The target is a DUF86 domain-containing protein from Chloroflexota: MSNEFLDYVEDILDAMEKAEILLDGVTFDELVNDFRINFAVFRALEIVGEATKRLPMTLRDQYPDVPWKEMAGMRDRIIHGYDVVEYKIVWDTIKRRIPIVRPHIQQILEDYEGA

The starting antibody Fv, with its heavy (HC) and light (LC) chains each numbered sequentially: VH: EVQLQQSGAELVKPGASVKLSCTASGFSYANSSAHWVKQRPEQGLEWIGRIIPVLDSIKYDPKFQGKATITADTSSNTAYLQLSSLTSEDTAVYYCARLDDFDYWGQGTTLTVSS VL: DIVLTQSQKFMSTSVGDRVSVTCKASQNIYDELAWYQQKPGQSPKALIYSASFRLSGVPDRFTGSGSGTDFTLTISNVQSEDLAEYFCQQDYSNPLTFGGGTKLEIK

The two are predicted to dock like this:
Amino acid sequence: MSNEFLDYVEDILDAMEKAEILLDGVTFDELVNDFRINFAVFRALEIVGEATKRLPMTLRDQYPDVPWKEMAGMRDRIIHGYDVVEYKIVWDTIKRRIPIVRPHIQQILEDYEGA
Amino acid sequence: EVQLQQSGAELVKPGASVKLSCTASGFSYANSSAHWVKQRPEQGLEWIGRIIPVLDSIKYDPKFQGKATITADTSSNTAYLQLSSLTSEDTAVYYCARLDDFDYWGQGTTLTVSS
Amino acid sequence: DIVLTQSQKFMSTSVGDRVSVTCKASQNIYDELAWYQQKPGQSPKALIYSASFRLSGVPDRFTGSGSGTDFTLTISNVQSEDLAEYFCQQDYSNPLTFGGGTKLEIK
Repeated sequence: MSNEFLDYVEDILDAMEKAEILLDGVTFDELVNDFRINFAVFRALEIVGEATKRLPMTLRDQYPDVPWKEMAGMRDRIIHGYDVVEYKIVWDTIKRRIPIVRPHIQQILEDYEGA
Repeated sequence: EVQLQQSGAELVKPGASVKLSCTASGFSYANSSAHWVKQRPEQGLEWIGRIIPVLDSIKYDPKFQGKATITADTSSNTAYLQLSSLTSEDTAVYYCARLDDFDYWGQGTTLTVSS
Repeated sequence: DIVLTQSQKFMSTSVGDRVSVTCKASQNIYDELAWYQQKPGQSPKALIYSASFRLSGVPDRFTGSGSGTDFTLTISNVQSEDLAEYFCQQDYSNPLTFGGGTKLEIK
């Protein structure tokens, strides 16, 4: 058994970091009205969801503080919204939740790369 | 450790130009924003503008359009604020900052415009 | 431009008291409001973002509340080191704007 799932963990971290970068210095009004920003952000969150679904459940069980179900459902929460409420959810995810979650995802890489 | 190190105090004559600098350590301007803020004792804090290098995006408060020019050099990890056609109204402390979810401020640069 | 009004420019309080600093926005900004502290001779420091979320290292005696147009920073159990000027700031829309500030004096 190889640790091929670590590539998906790296994809999650990369997408999370890019989402944070894309909104650094951006106002909420700009996220709503600039499709170059909001398309890139939506794609980053879709990658988080897609890569999360590829992770084995045995890995997810080892890190119960990570909101795996919410991450895996990321695409579904995005594709039904073009109103302010849906943009607010995306904004809050990137500005508030991702900074809290990302260090836990980094710990997975450190735990397995140190082995 | 994140630090924003600003250039030293400036004493300049009316009508001149000045270029203030802000060098970041602990993060890269290639992936972050830089904000400039003016402070005068009786006028409070005034946002001048910001640059987002990854988006090639520069925004100014209209009050500073034509007065201020914001640039960044990602190779030296330094943001710049150039102020032109200086008057006594430009006498202030100028801060560089990274705002939003990350709150880092430089130590401030005192600019004095005096004949 | 979104105008942020801090109606009290000066406030006096005593150690151990509770004090509230208010900020009113000229339009709905949802929860896109931050609170800053500036001690004499220092750079500003963020305390609260998104109306109610404390930054790391900020004491829990600092509480942000409100949404829409009316926002409050509450300092419970005021300490002598809370002598500072407090500003609100919105990041809902460009240009970013600050409130005029409220200077808190400790008796």

All structures and effects described here come from a structure prediction model, and real binding may differ.

The first variant combines LC Y30G, Y49F and D91Y. LC Y30 rests on target V84, while Y49 grazes target K95 and R96, and D91 grazes target T27 and F28. Predicted binding is greatly reduced, and the starting sequence remains the working design. No reliable pose emerges, so the loss cannot be traced to any one replacement.

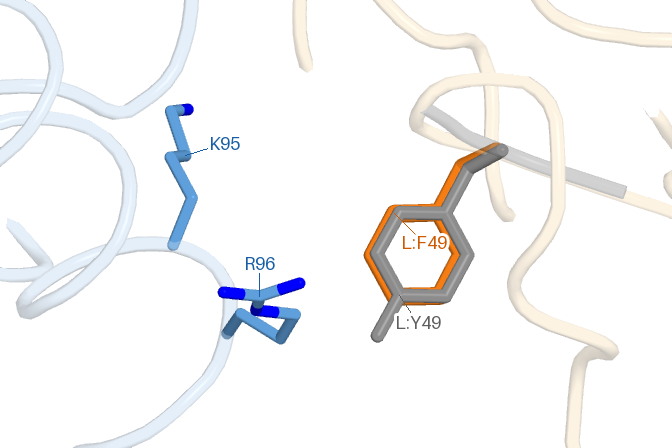
LC Y49F laid onto the earlier pose near target K95 and R96, with the old side chain gray, the new one orange and target residues blue. Only one of the repeated predictions is pictured each time, with dashes for its possible hydrogen bonds; the text counts only contacts that most of the models share.

LC D91S changes only the CDR-L3 aspartate that skims target T27 and F28. It is predicted to stabilize the complex and enters the working design. Serine touches the same residues just as lightly, while LC D31 gains a salt bridge to target R96. A small, neutral side chain may fit this spot more comfortably.

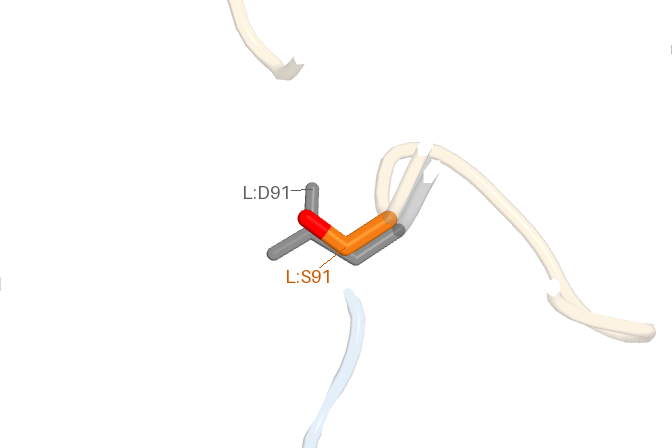
LC D91S, with no target residue close enough to be drawn.

On its own, LC Y30G removes a CDR-L1 ring that now only brushes target V84. Predicted binding is essentially unchanged, so tyrosine stays. Glycine makes no lasting contact, and HC I52 loses its packing against target V26. The ring apparently contributes little.

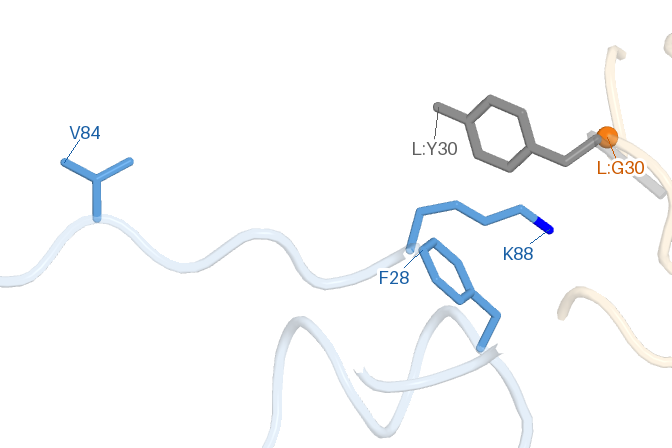
LC Y30G with target F28, V84 and K88.

HC D101T, LC Y49G and LC Y92F come together. The first two positions lightly touch target K95 and R96, respectively; LC Y92 lies against target F28 and shares a backbone hydrogen bond with target D29. Predicted binding stays about level, and none is kept. Threonine still grazes target K95 and glycine loses contact. Phenylalanine preserves both interactions, suggesting that the hydroxyl is dispensable.

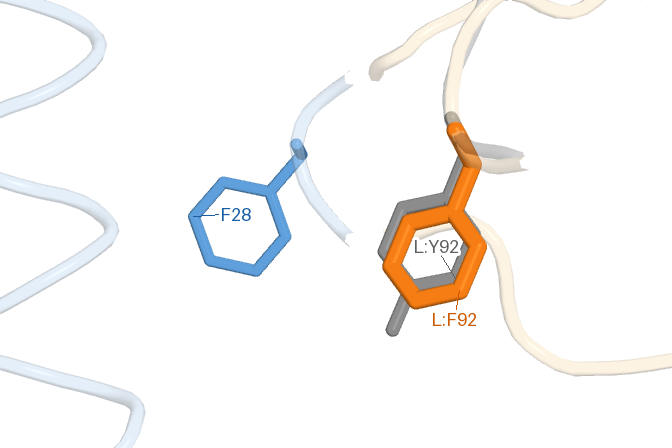
LC Y92F beside target F28.

HC K59R replaces a CDR-H2 lysine in marginal contact with target E30. Predicted stability hardly moves, and lysine is retained. Arginine forms a salt bridge with target E30, perhaps adding little because HC R50 already pairs with that carboxylate.

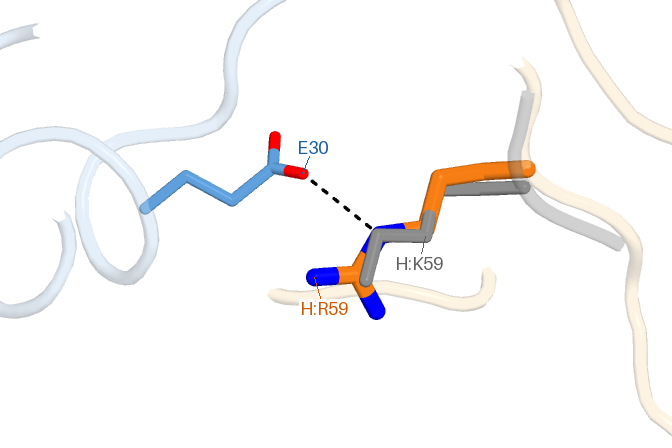
HC K59R beside target E30.

The next variant carries HC V54D, LC F53L and LC Y92W. The valine skims target I21, the phenylalanine rests on target R96, and the tyrosine engages target F28 and D29. The set is predicted to destabilize the complex severely and is dropped. Leucine and tryptophan still meet target R96 and F28, but aspartate finds no partner, the pose moves, and HC R50 loses its hydrogen bond to target G25. Charge near a nonpolar patch or the larger ring could be responsible.

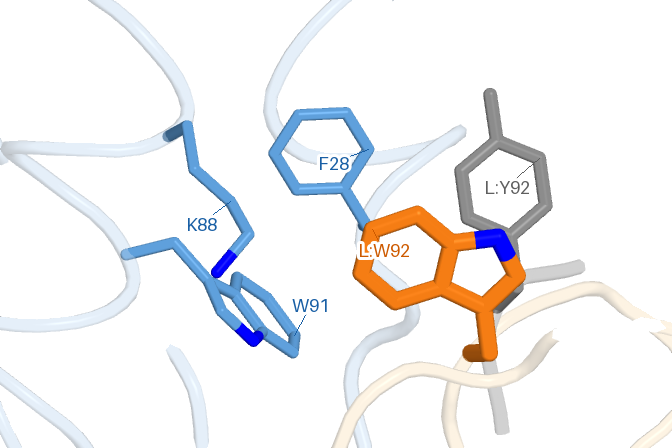
LC Y92W with target F28, K88 and W91.

HC I52V and P53L are joined by LC Y30L. HC I52 covers target G25 and V26, the proline has no persistent contact, and LC Y30 brushes target V84. With predicted binding much the same, the working design stands. Valine keeps only target G25, HC L53 stays out of contact, and LC L30 reaches target F28. Small gains and losses may cancel.

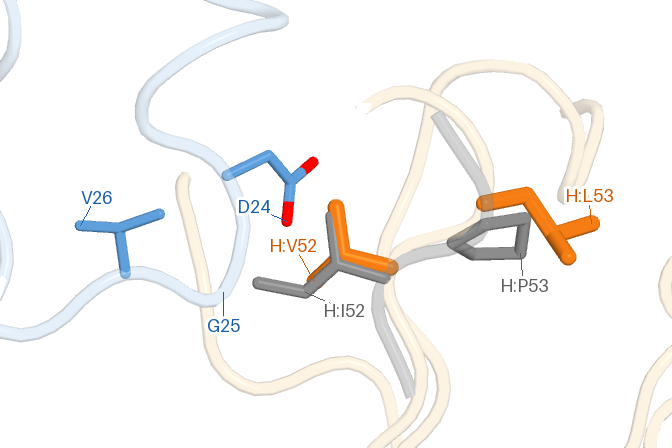
HC I52V and P53L near target D24, G25 and V26.

HC D101T now appears alone, replacing the CDR-H3 aspartate at the fringe of target K95. Predicted binding is improved, and the replacement is carried forward. Threonine's contact is equally slight, while the backbone hydrogen bond between HC S33 and target D24 and the bridge between LC D31 and target R96 disappear. These contacts do not explain the gain, which its earlier companions may have masked.

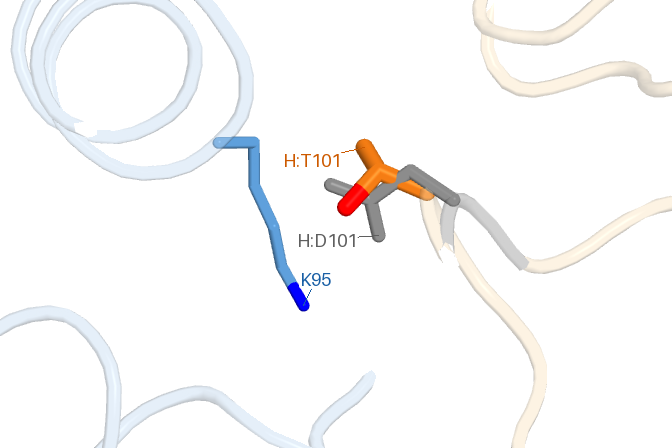
HC D101T beside target K95.

LC E32Q neutralizes a CDR-L1 glutamate that lies against target F28 and W91, hydrogen-bonds to the latter, and pairs with target K88 close to the like-charged target D92. Predicted binding shows no clear change, and glutamate stays. Glutamine keeps the packing and hydrogen bond; losing both an attraction and a repulsion may be an even trade.

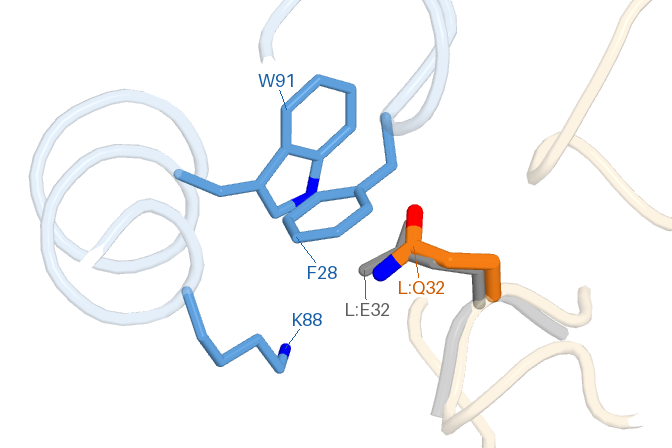
LC E32Q with target F28, K88 and W91.

LC N94D alters a CDR-L3 asparagine that hydrogen-bonds to target E30. Predicted binding is sharply reduced, and the variant is set aside. There is no dependable pose to inspect, but exchanging a hydrogen-bond donor for a negative charge beside a glutamate plausibly causes repulsion.

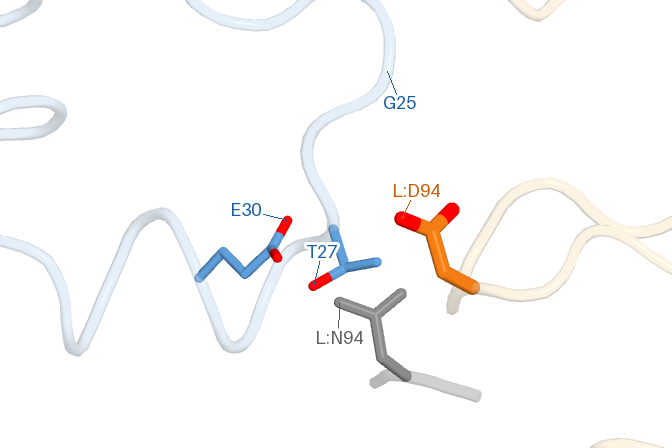
LC N94D near target G25, T27 and E30.

In HC R50Y, the outgoing CDR-H2 arginine hydrogen-bonds to the backbone of target G25 and forms a salt bridge with target E30. A large destabilization is predicted, so arginine remains. Tyrosine merely leans on target G25, and the binder shifts, losing HC N31's contact with target I21 as HC H35 engages target D24. Arginine's two polar links probably hold the target loop in register.

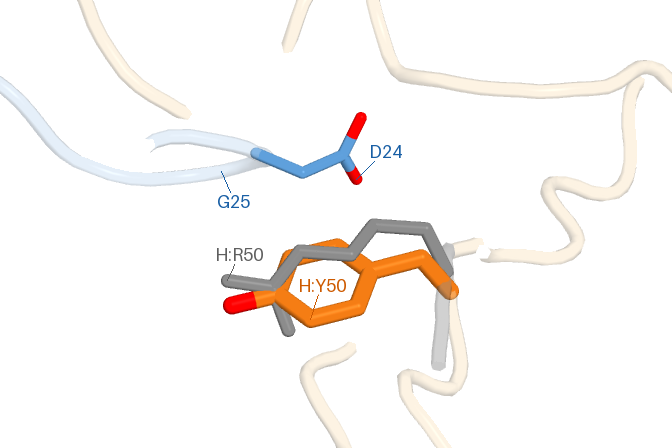
HC R50Y near target D24 and G25, with the old binder laid onto the new pose.

Another variant groups LC Y30L, E32V and Y92F. At this point LC Y30 has no stable contact, LC E32 engages target F28, K88 and W91, and LC Y92 meets target F28 and D29. Together they are predicted to stabilize the complex, and all three join the working design. Leucine settles against target F28 and K88, valine against target W91, and phenylalanine against target F28 and D29, with backbone hydrogen bonds to both. LC S91 gains a backbone bond to target F28, and LC S93 a hydrogen bond to target D29. A more nonpolar surface may seat CDR-L3 closer, though no single replacement can be credited.

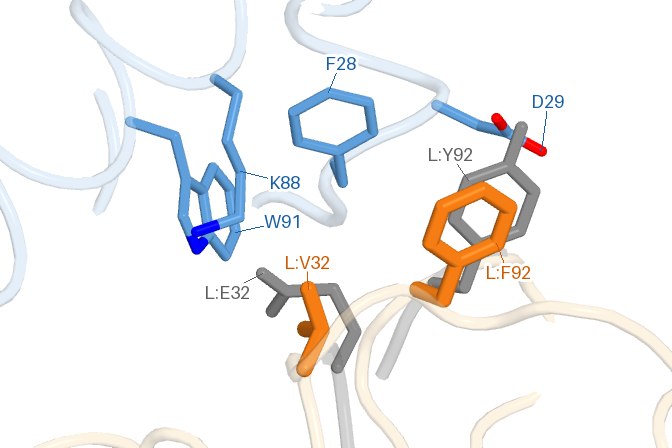
LC Y92F and E32V with target F28, D29, K88 and W91.

LC S93A takes the hydroxyl from a serine that touches and hydrogen-bonds to target D29. This leaves predicted binding roughly unchanged, and serine is kept. Alanine only grazes target T27 and D29, and LC F92 stops packing against the latter, so these contacts seem optional.

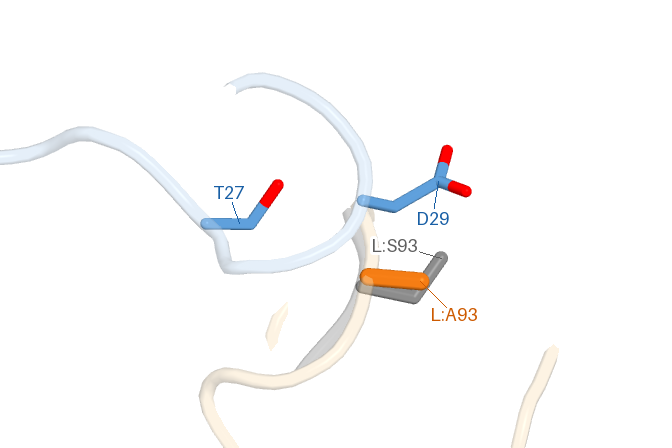
LC S93A near target T27 and D29.

HC I52V, by itself, shortens the side chain lying over target G25. Predicted binding is reduced, and isoleucine stays. Valine contacts target I21 instead, and HC R50's hydrogen bond moves from the backbone of target G25 to that of D24. The extra methyl may help position the loop, although the earlier neutral combination suggests that this depends on context.

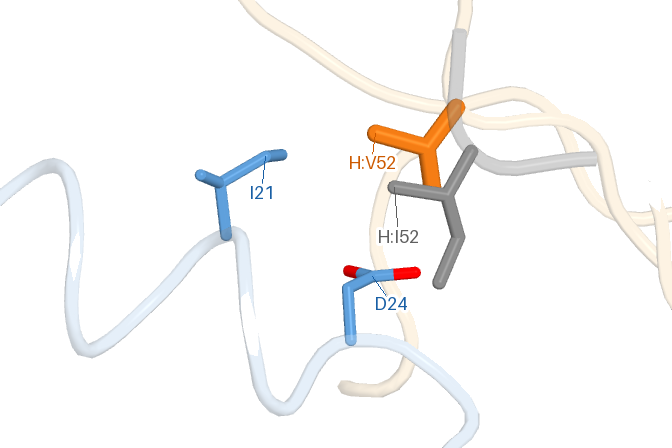
HC I52V near target I21 and D24, with the old binder laid onto the new pose.

HC T101N exchanges the threonine that skims target K95. The complex is predicted to be about as stable, so threonine remains. Asparagine adds a hydrogen bond to the backbone of target K95, which may only repay the cost of shedding water.

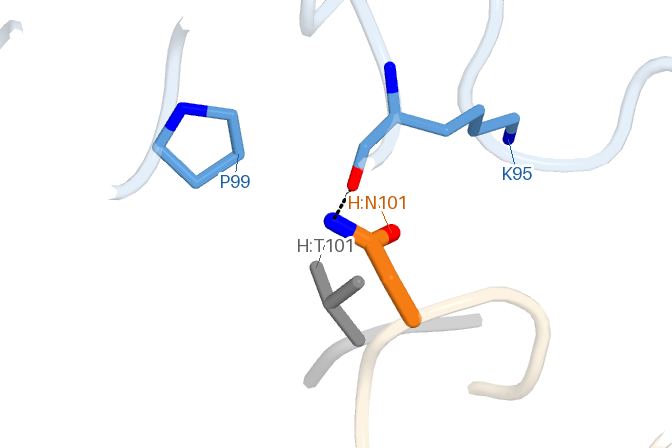
HC T101N with target K95 and P99.

HC R50F is combined with LC S93R and N94E. The original residues bond to the target at G25 and E30, at D29, and at E30, respectively. Predicted binding is heavily reduced, and nothing is carried forward. In a shifted pose, phenylalanine rests on target G25, arginine pairs with target D29, and glutamate sits near target E30. Losing both partners of that acid while adding a like charge is a likely cause, consistent with the single replacements at HC 50 and LC 94.

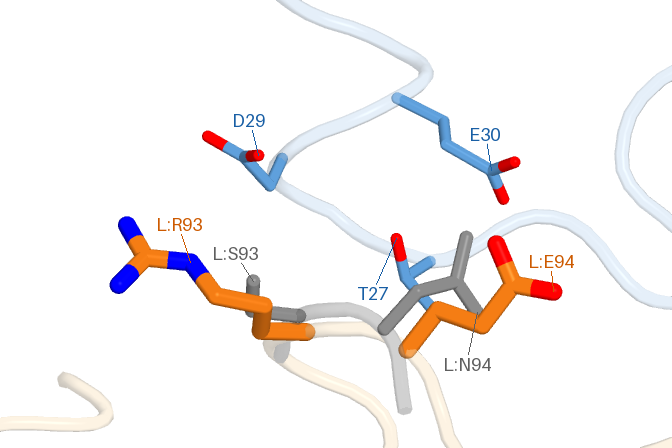
LC S93R and N94E near target T27, D29 and E30.

HC L55F, HC F102Y and LC F53W enlarge residues that touch target I37, D24 (only faintly) and R96, respectively. Predicted binding is little altered, and the working design holds. HC F55 adds target L22, HC Y102 brushes target E20 and D24, and LC W53 moves to target I100 as LC S50 picks up target R96. The extra bulk appears tolerated without net benefit.

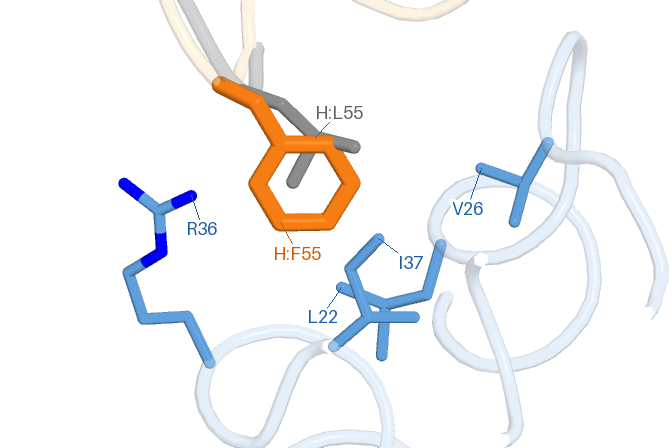
HC L55F with target L22, V26, R36 and I37.

The best design overall carries HC D101T and LC Y30L, E32V, D91S and Y92F, with a confidently modelled interface and greatly improved predicted binding over the start: VH: EVQLQQSGAELVKPGASVKLSCTASGFSYANSSAHWVKQRPEQGLEWIGRIIPVLDSIKYDPKFQGKATITADTSSNTAYLQLSSLTSEDTAVYYCARLDTFDYWGQGTTLTVSS VL: DIVLTQSQKFMSTSVGDRVSVTCKASQNILDVLAWYQQKPGQSPKALIYSASFRLSGVPDRFTGSGSGTDFTLTISNVQSEDLAEYFCQQSFSNPLTFGGGTKLEIK

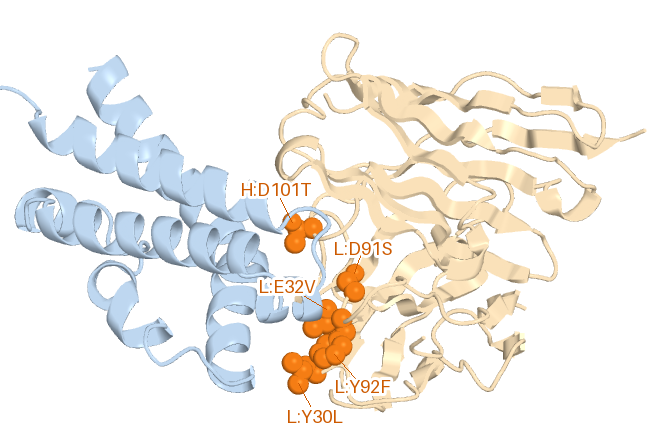
The final complex, with the target pale blue, the binder pale orange and side chains that differ from the start as orange spheres.

The predictions favor a binder that grips the target from D24 to E30 with polar contacts. Arginine at HC 50 and asparagine at LC 94 serve target E30, HC S33 and R98 engage target D24, and isoleucine at HC 52 covers target G25. Around target F28 and W91, they favor nonpolar side chains at LC 30, 32 and 92 as a set, with CDR-L3 backbone bonds to target F28 and D29. Small, neutral polar residues are preferred to aspartate at LC 91 and HC 101, while LC D31 and HC D100 retain salt bridges to target K88 and K95.

They disfavor an acid at LC 94, an aromatic ring at HC 50 and, less certainly, aspartate at HC 54, tyrosine at LC 91 or tryptophan at LC 92, each seen only in combination. Added contacts at HC 55 or 59 bring no clear predicted gain.